# Side-chain replacements in a minibinder for ENV51_05230

The starting design is a helical minibinder of 73 residues, set against the bacterial putative regulatory protein ENV51_05230. All structures here are predicted, and every binding outcome is inferred from them rather than measured.

Target: MSSNNQLINVGFGNIVFASRIVAIAIPNSAPMKRFKEDARESGKLIDVTHGRRTRSIIITDSGHIILSAVQPETISQRIGLEASSL

Starting design: SREEVIRRLKRLLDLIDRGRLTRGDYAFYFLLFVEQGFPREAVRALLRAKREQSPEARREFRRFVRAELDALQ

A model of the two together, with the target as the first chain:
Amino acid sequence: MSSNNQLINVGFGNIVFASRIVAIAIPNSAPMKRFKEDARESGKLIDVTHGRRTRSIIITDSGHIILSAVQPETISQRIGLEASSL
Amino acid sequence: SREEVIRRLKRLLDLIDRGRLTRGDYAFYFLLFVEQGFPREAVRALLRAKREQSPEARREFRRFVRAELDALQ
Repeated sequence: MSSNNQLINVGFGNIVFASRIVAIAIPNSAPMKRFKEDARESGKLIDVTHGRRTRSIIITDSGHIILSAVQPETISQRIGLEASSL
Repeated sequence: SREEVIRRLKRLLDLIDRGRLTRGDYAFYFLLFVEQGFPREAVRALLRAKREQSPEARREFRRFVRAELDALQ
């Protein structure tokens, strides 16, 4: 089984390939807000919060940002069969 | 600290040269690049290197890492 086929629920049944995720960040850091605005301006912001508070910013290797209401620890756990180095 | 960032960029160059970046390494260095305010081109080169896993993408990534390290030293 290829790790490229793992699909991760990022809220409300929205899914993303785990292999395409680079990082999971918390909202509200100033550098991350700048990166988020760059993604919005280039049309690469995907909001799947369904109007709830953003808890996670998910960055893909295509430069897209997915805004999710799922906690970053939960998404990390769903991906983290291989632990992230911090 | 500036010295810590220098140390981490030197480690990154070694990882690139040995072809040993893990998914966790890409995550860590992505966040470092964004936190340190590195140019958009450097961030894009990192993402491309992760996505493509090609010698050309790796060379470009290395070039940007070297440039940022030189600017700090």

On binder helix 2, Ala27, Phe30 and Val34 cover a hydrophobic patch formed by target Val22, Ala23, Pro31, Met32, Phe35 and Ile59. Helix 3 adds Val43 and Leu47, flanked by salt bridges from Arg40 to target Asp38 and from Lys50 to target Asp61.

Replacements are always in the binder. Each variant is built on and compared with the template, the best design so far.

## Lysine 50 to tyrosine, arginine 51 to glutamate

Q: What happens when these helix 3 neighbours lose their positive charges?

A: Computed binding drops sharply, and the template stays. Lys50 pairs with target Asp61 and hydrogen-bonds to the target backbone at Ser19, while Arg51 bonds to it at Asp61. The variant has no reliable placement, perhaps because it loses a salt bridge and brings an acid near another acid.

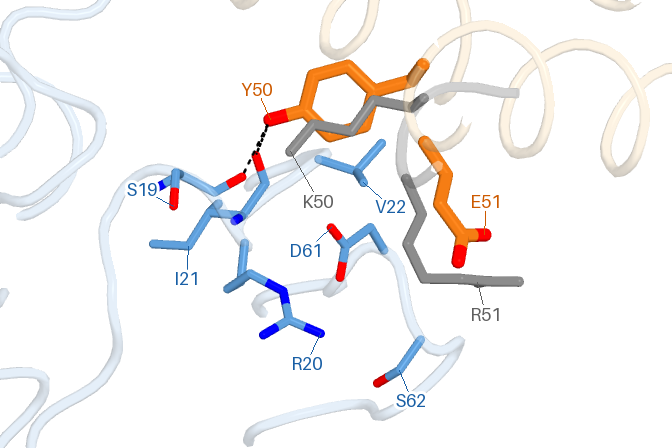
Lysine 50 to tyrosine and arginine 51 to glutamate, with old side chains gray, new ones orange and target residues, including Ser19 and Asp61, blue. Only one of the repeated predictions is pictured each time, with dashes for its possible hydrogen bonds; only those that persist from model to model count as bonds in the text.

## Valine 43 to isoleucine

Q: Does an extra carbon matter here on helix 3?

A: Predicted binding is essentially unchanged, so valine stays. Both side chains rest against target Phe35, and the larger one finds no new partner.

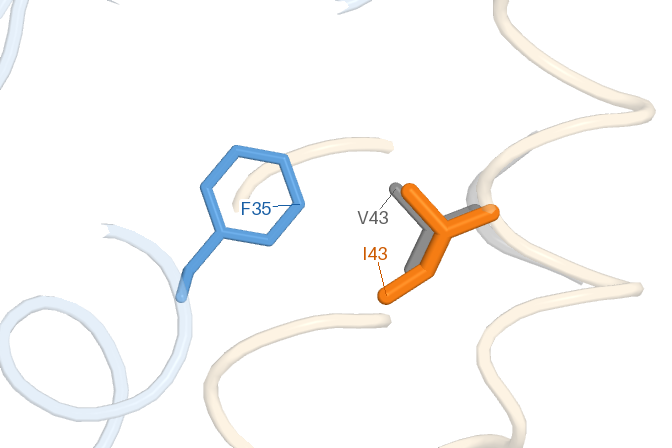
Valine 43 to isoleucine, beside target Phe35.

## Lysine 50 to leucine

Q: How does a purely hydrophobic residue fare at position 50?

A: It ranks far lower and is discarded. Lysine lies against target Val22 while bonding to Ser19 and Asp61. Leucine's side chain cannot form those polar links, which may explain why no dependable complex emerges.

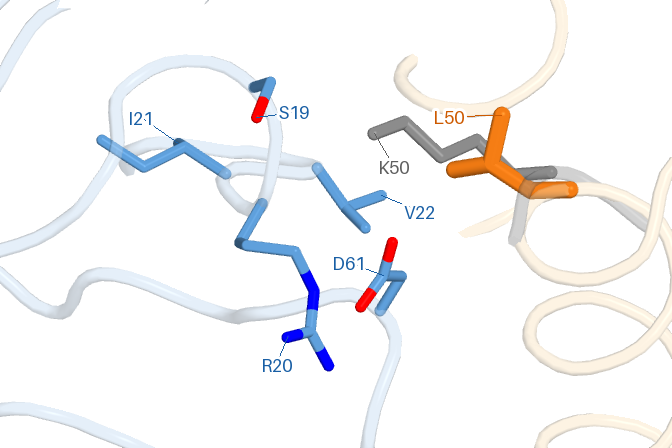
Lysine 50 to leucine, near target Ser19, Val22 and Asp61.

## Arginine 40 to histidine

Q: What does histidine do at this helix 3 position?

A: It is predicted to be tolerated, without gain, and arginine remains. Histidine only grazes target Asp38, losing the salt bridge. Removing a positive charge near target Arg34 may compensate.

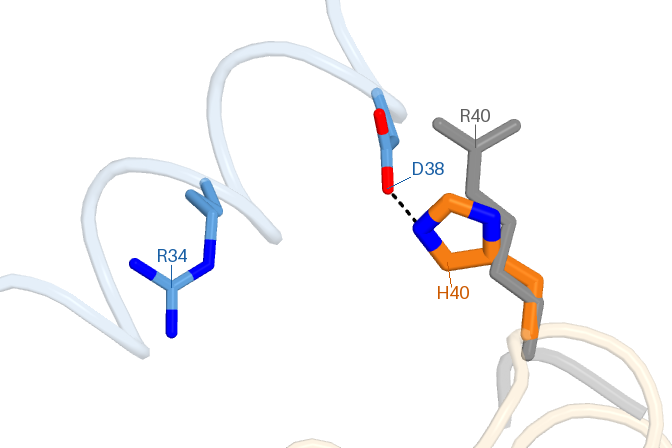
Arginine 40 to histidine, with target Arg34 and Asp38.

## Leucine 47 to phenylalanine

Q: How does an aromatic ring compare with leucine on helix 3?

A: Computed binding goes up, and this variant becomes the template. Leucine touches target Val22 and Asp61. Phenylalanine keeps both and also reaches target Phe35, Ile59 and Gly63, suggesting that its broad ring fills hydrophobic space that leucine leaves open.

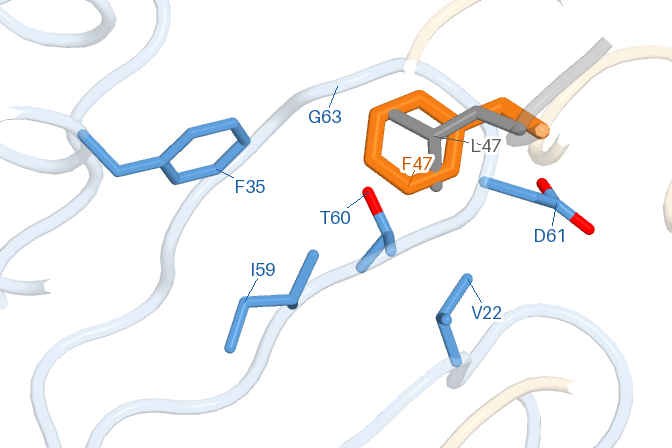
Leucine 47 to phenylalanine, among target Val22, Phe35, Ile59, Asp61 and Gly63.

## Arginine 23 to tryptophan

Q: What follows from putting a bulky ring here on helix 2?

A: Predicted binding is reduced, so arginine stays. In the template it hydrogen-bonds to the backbone of target Ala18 and leans on Leu81. Tryptophan bonds to the backbone of target Ile21 instead, apparently a poorer arrangement.

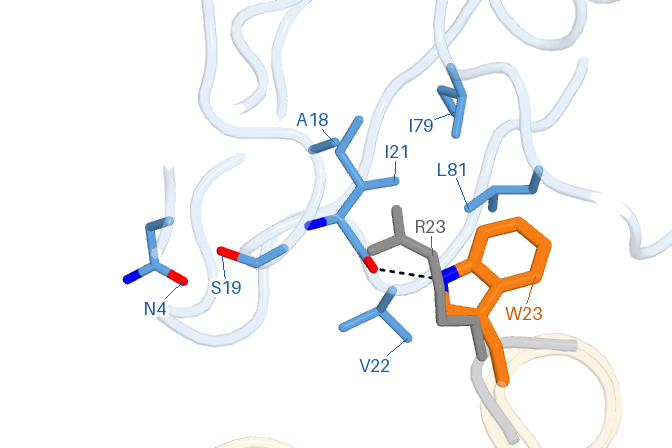
Arginine 23 to tryptophan, near target Ala18, Ile21 and Leu81.

## Arginine 40 to asparagine

Q: Does a short, neutral amide at position 40 make a difference?

A: The variant ranks about level and is not adopted. The salt bridge to target Asp38 again dwindles to a faint contact, suggesting that this pairing contributes little overall.

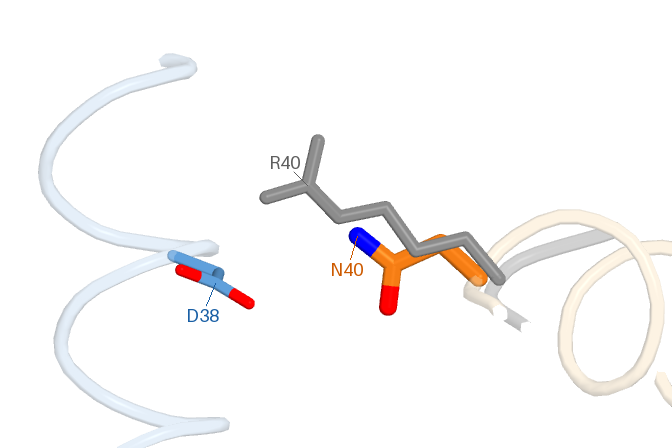
Arginine 40 to asparagine, beside target Asp38.

## Arginine 11 to lysine

Q: What comes of exchanging positive residues on helix 1?

A: Computed binding holds steady, and the template stands. Neither residue keeps a consistent contact with the target.

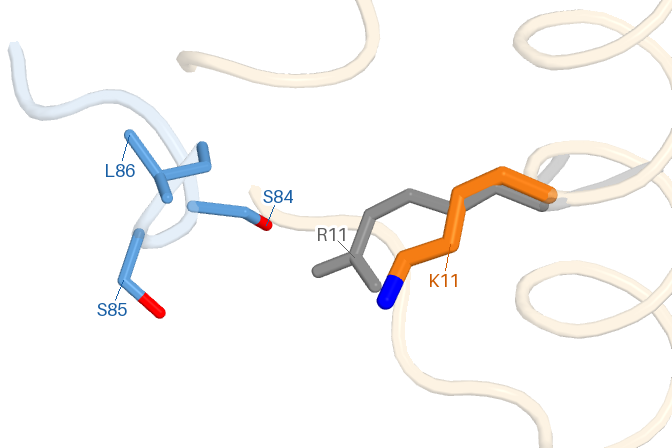
Arginine 11 to lysine, with target Ser84, Ser85 and Leu86.

## Glycine 24 to arginine, valine 34 to isoleucine

Q: How do two larger residues on helix 2 fare?

A: The pair ranks higher, and both enter the template. Ile34 keeps valine's contact with target Pro31 and adds Phe35, although binder Val43 loses touch with that ring. Position 24 has no steady target contact before or after, but replacing flexible glycine could stabilize the helix. Either replacement may be responsible.

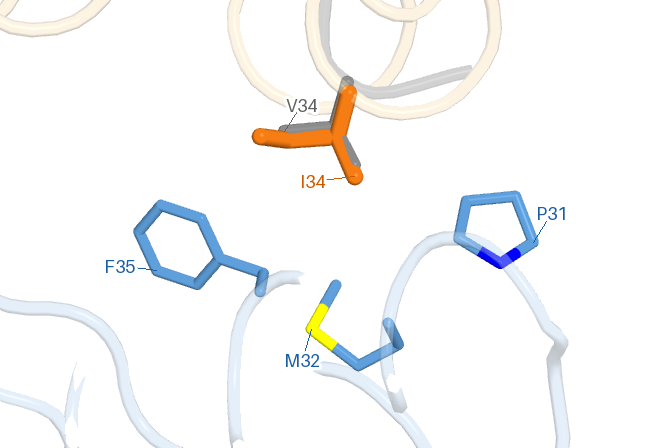
Valine 34 to isoleucine, near target Pro31, Met32 and Phe35.

## Alanine 27 to methionine, lysine 50 to asparagine

Q: What if position 27 grows while position 50 shortens?

A: The combination is predicted to be severely damaging and is dropped. No credible binding arrangement is found. Methionine may crowd target Ala23, where alanine sits, and asparagine cannot reproduce lysine's salt bridge to target Asp61.

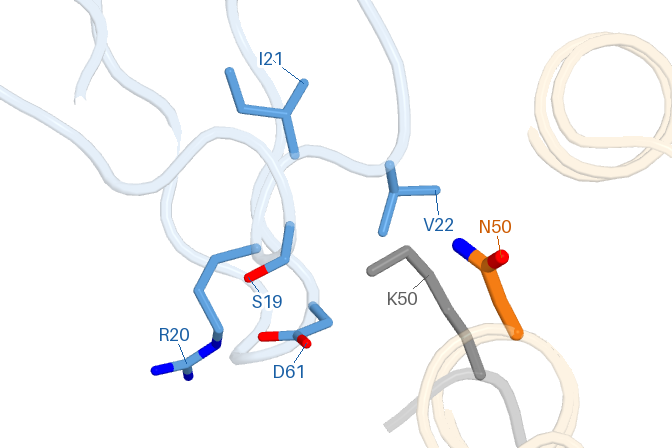
Lysine 50 to asparagine, near target Ser19, Val22 and Asp61.

## Arginine 23 to tyrosine, phenylalanine 47 to threonine

Q: What results from adding a ring on helix 2 and removing one from helix 3?

A: Computed binding falls steeply, leaving the template as it is. The binder's position becomes uncertain. Small, polar threonine probably cannot cover target Val22, Phe35 and Ile59 as phenylalanine does, and arginine's bond to target Ala18 is also at stake.

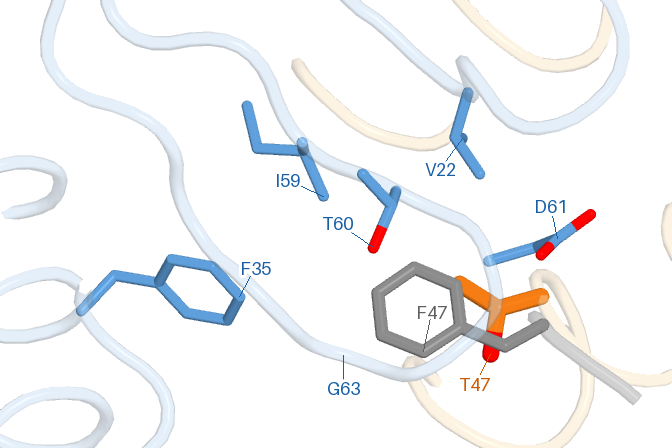
Phenylalanine 47 to threonine, among target Val22, Phe35 and Ile59.

## Phenylalanine 30 to tyrosine, arginine 40 to lysine, arginine 51 to histidine

Q: How do these replacements across helices 2 and 3 combine?

A: The variant ranks much lower and is set aside. Without a trustworthy complex, the cause is unclear. Tyrosine may push a hydroxyl into the hydrophobic patch under Phe30, or histidine may miss Arg51's bond to target Asp61. Lys40 seems less suspect, since Arg40 only brushes target Asp38 in this template.

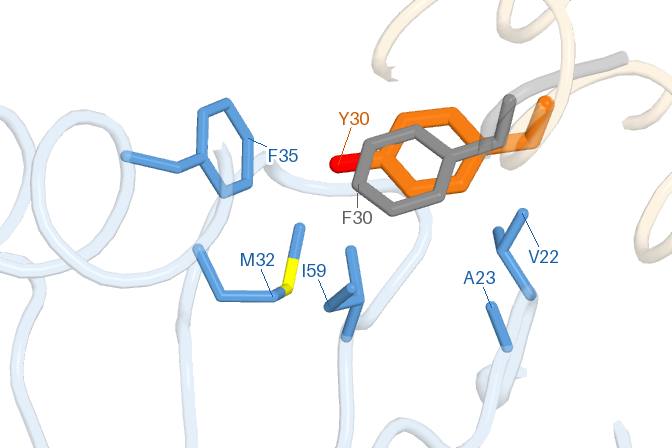
Phenylalanine 30 to tyrosine, among target Val22, Ala23, Phe35 and Ile59.

## Glycine 37 to glutamate

Q: What does an acid do in the loop between helices 2 and 3?

A: Predicted binding is improved, and Glu37 joins the template. Where glycine has no lasting contact, glutamate lies against target Pro31 and forms a salt bridge with Arg34, a likely source of the gain. Binder Glu35 also gains a hydrogen bond to target Ser29, and binder Arg40 now meets target Phe35.

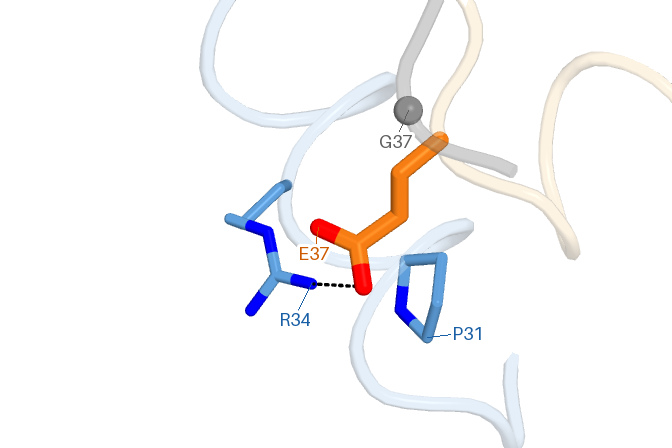
Glycine 37 to glutamate, beside target Pro31 and Arg34.

## Arginine 23 to tyrosine, leucine 31 to lysine, phenylalanine 47 to methionine

Q: What is the effect of a ring at 23, a charge at 31 and a flexible chain at 47?

A: Predicted binding is greatly reduced, and none is kept. Tyr23 trades target Ala18 and Leu81 for Ser19, while Lys31, on helix 2, loses leucine's contact with target Leu86. Met47 retains only target Asp61 and Gly63, and binder Arg40 leaves target Phe35. Lost hydrophobic packing is a plausible common cause.

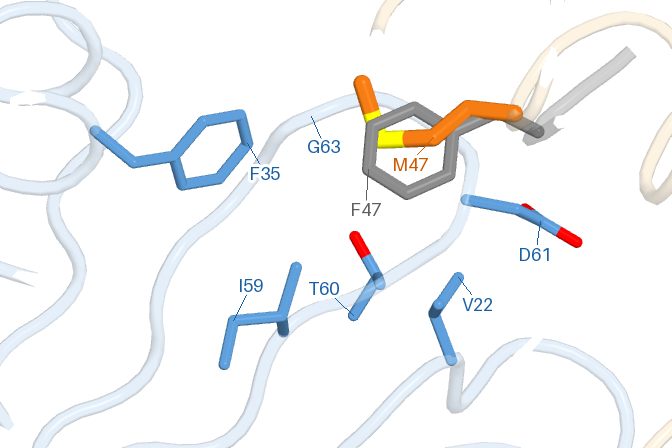
Phenylalanine 47 to methionine, with target Phe35, Ile59, Asp61 and Gly63.

## Arginine 23 to proline, glutamate 37 to serine, phenylalanine 47 to alanine

Q: How does the design respond to three smaller side chains?

A: Computed binding goes far down, so the template is retained. Pro23 makes no steady target contact, Ser37 loses the bridge to target Arg34, and Ala47 reaches only target Asp61. Elsewhere, binder Leu31 shifts from target Leu86 to Ala23, and binder Ile34 leaves target Pro31. Binder Lys50 gains a backbone bond to target Ile21 but loses its salt bridge. No single replacement can be blamed.

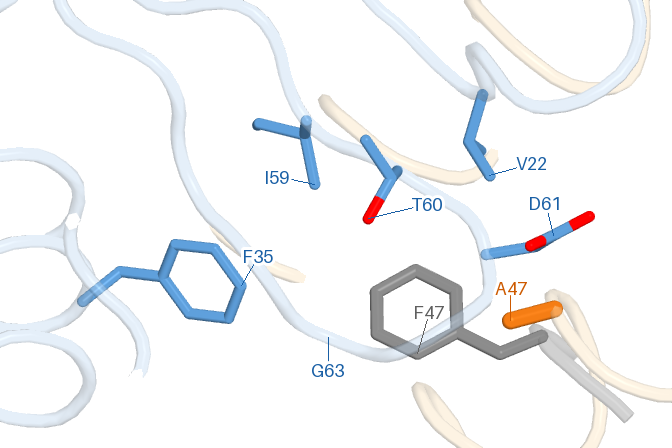
Phenylalanine 47 to alanine, with target Val22, Phe35, Ile59 and Asp61.

## Arginine 7 to alanine, phenylalanine 30 to valine, leucine 31 to isoleucine

Q: What happens with alanine on helix 1 and two beta-branched residues on helix 2?

A: The set is predicted to be advantageous and is carried forward. Val30 keeps target Val22 but gives up Ala23, Phe35 and Ile59, while Ile31 takes up target Ala23 in place of Leu86. Position 7 has no stable target contact either way. Binder Ile34 loses target Pro31, and binder Phe47 loses target Phe35. These contacts do not explain the gain.

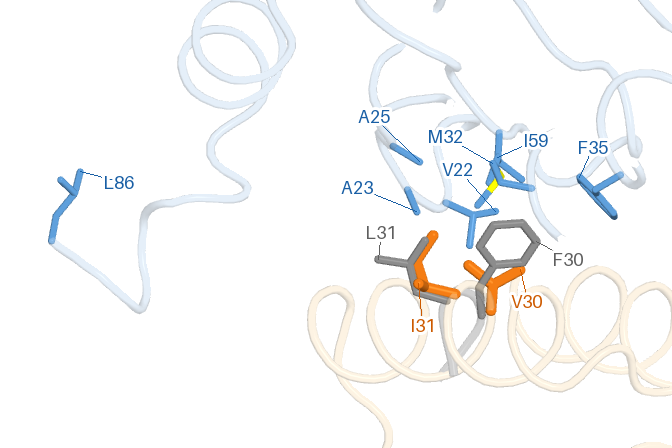
Phenylalanine 30 to valine and leucine 31 to isoleucine, near target Val22, Ala23, Phe35 and Leu86.

## The final design and what the target favors

This last template is the best overall, ranking far above the start with a confidently predicted interface. It carries Ala7, Arg24, Val30, Ile31, Ile34, Glu37 and Phe47.

Final design: SREEVIARLKRLLDLIDRGRLTRRDYAFYVILFIEQEFPREAVRALFRAKREQSPEARREFRRFVRAELDALQ

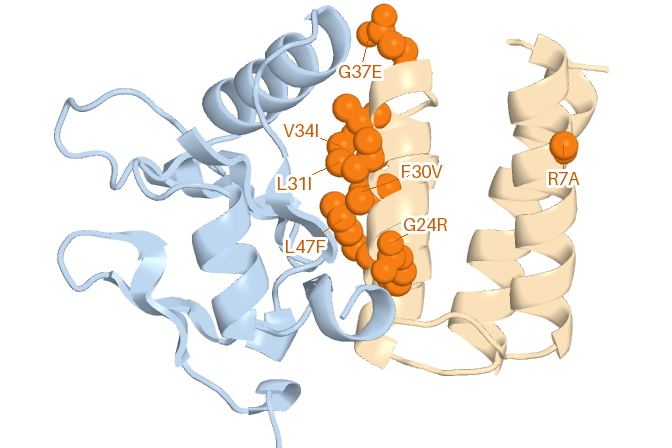
The final complex, with the target pale blue, the binder pale orange and side chains that differ from the start as orange spheres.

The predictions favor a hydrophobic centre, with phenylalanine at binder position 47 against target Val22 and Ile59. Aliphatic residues at binder positions 27, 30, 31, 34 and 43 cover target Val22, Ala23, Met32 and Phe35, so position 30 need not be aromatic.

Around this centre, they favor complementary charges: binder Lys50 for target Asp61, with Arg51 bonding to the backbone alongside, and binder Glu37 for target Arg34. Binder position 40 accepts histidine or asparagine, and position 43 accepts isoleucine. Arginine is preferred to tryptophan at binder position 23, although it is not among the final contacts.

The predictions argue most clearly against replacing Lys50. Smaller residues at 47, tyrosine at 30 and replacements of Arg51 also look worth avoiding, though each appears only alongside other changes.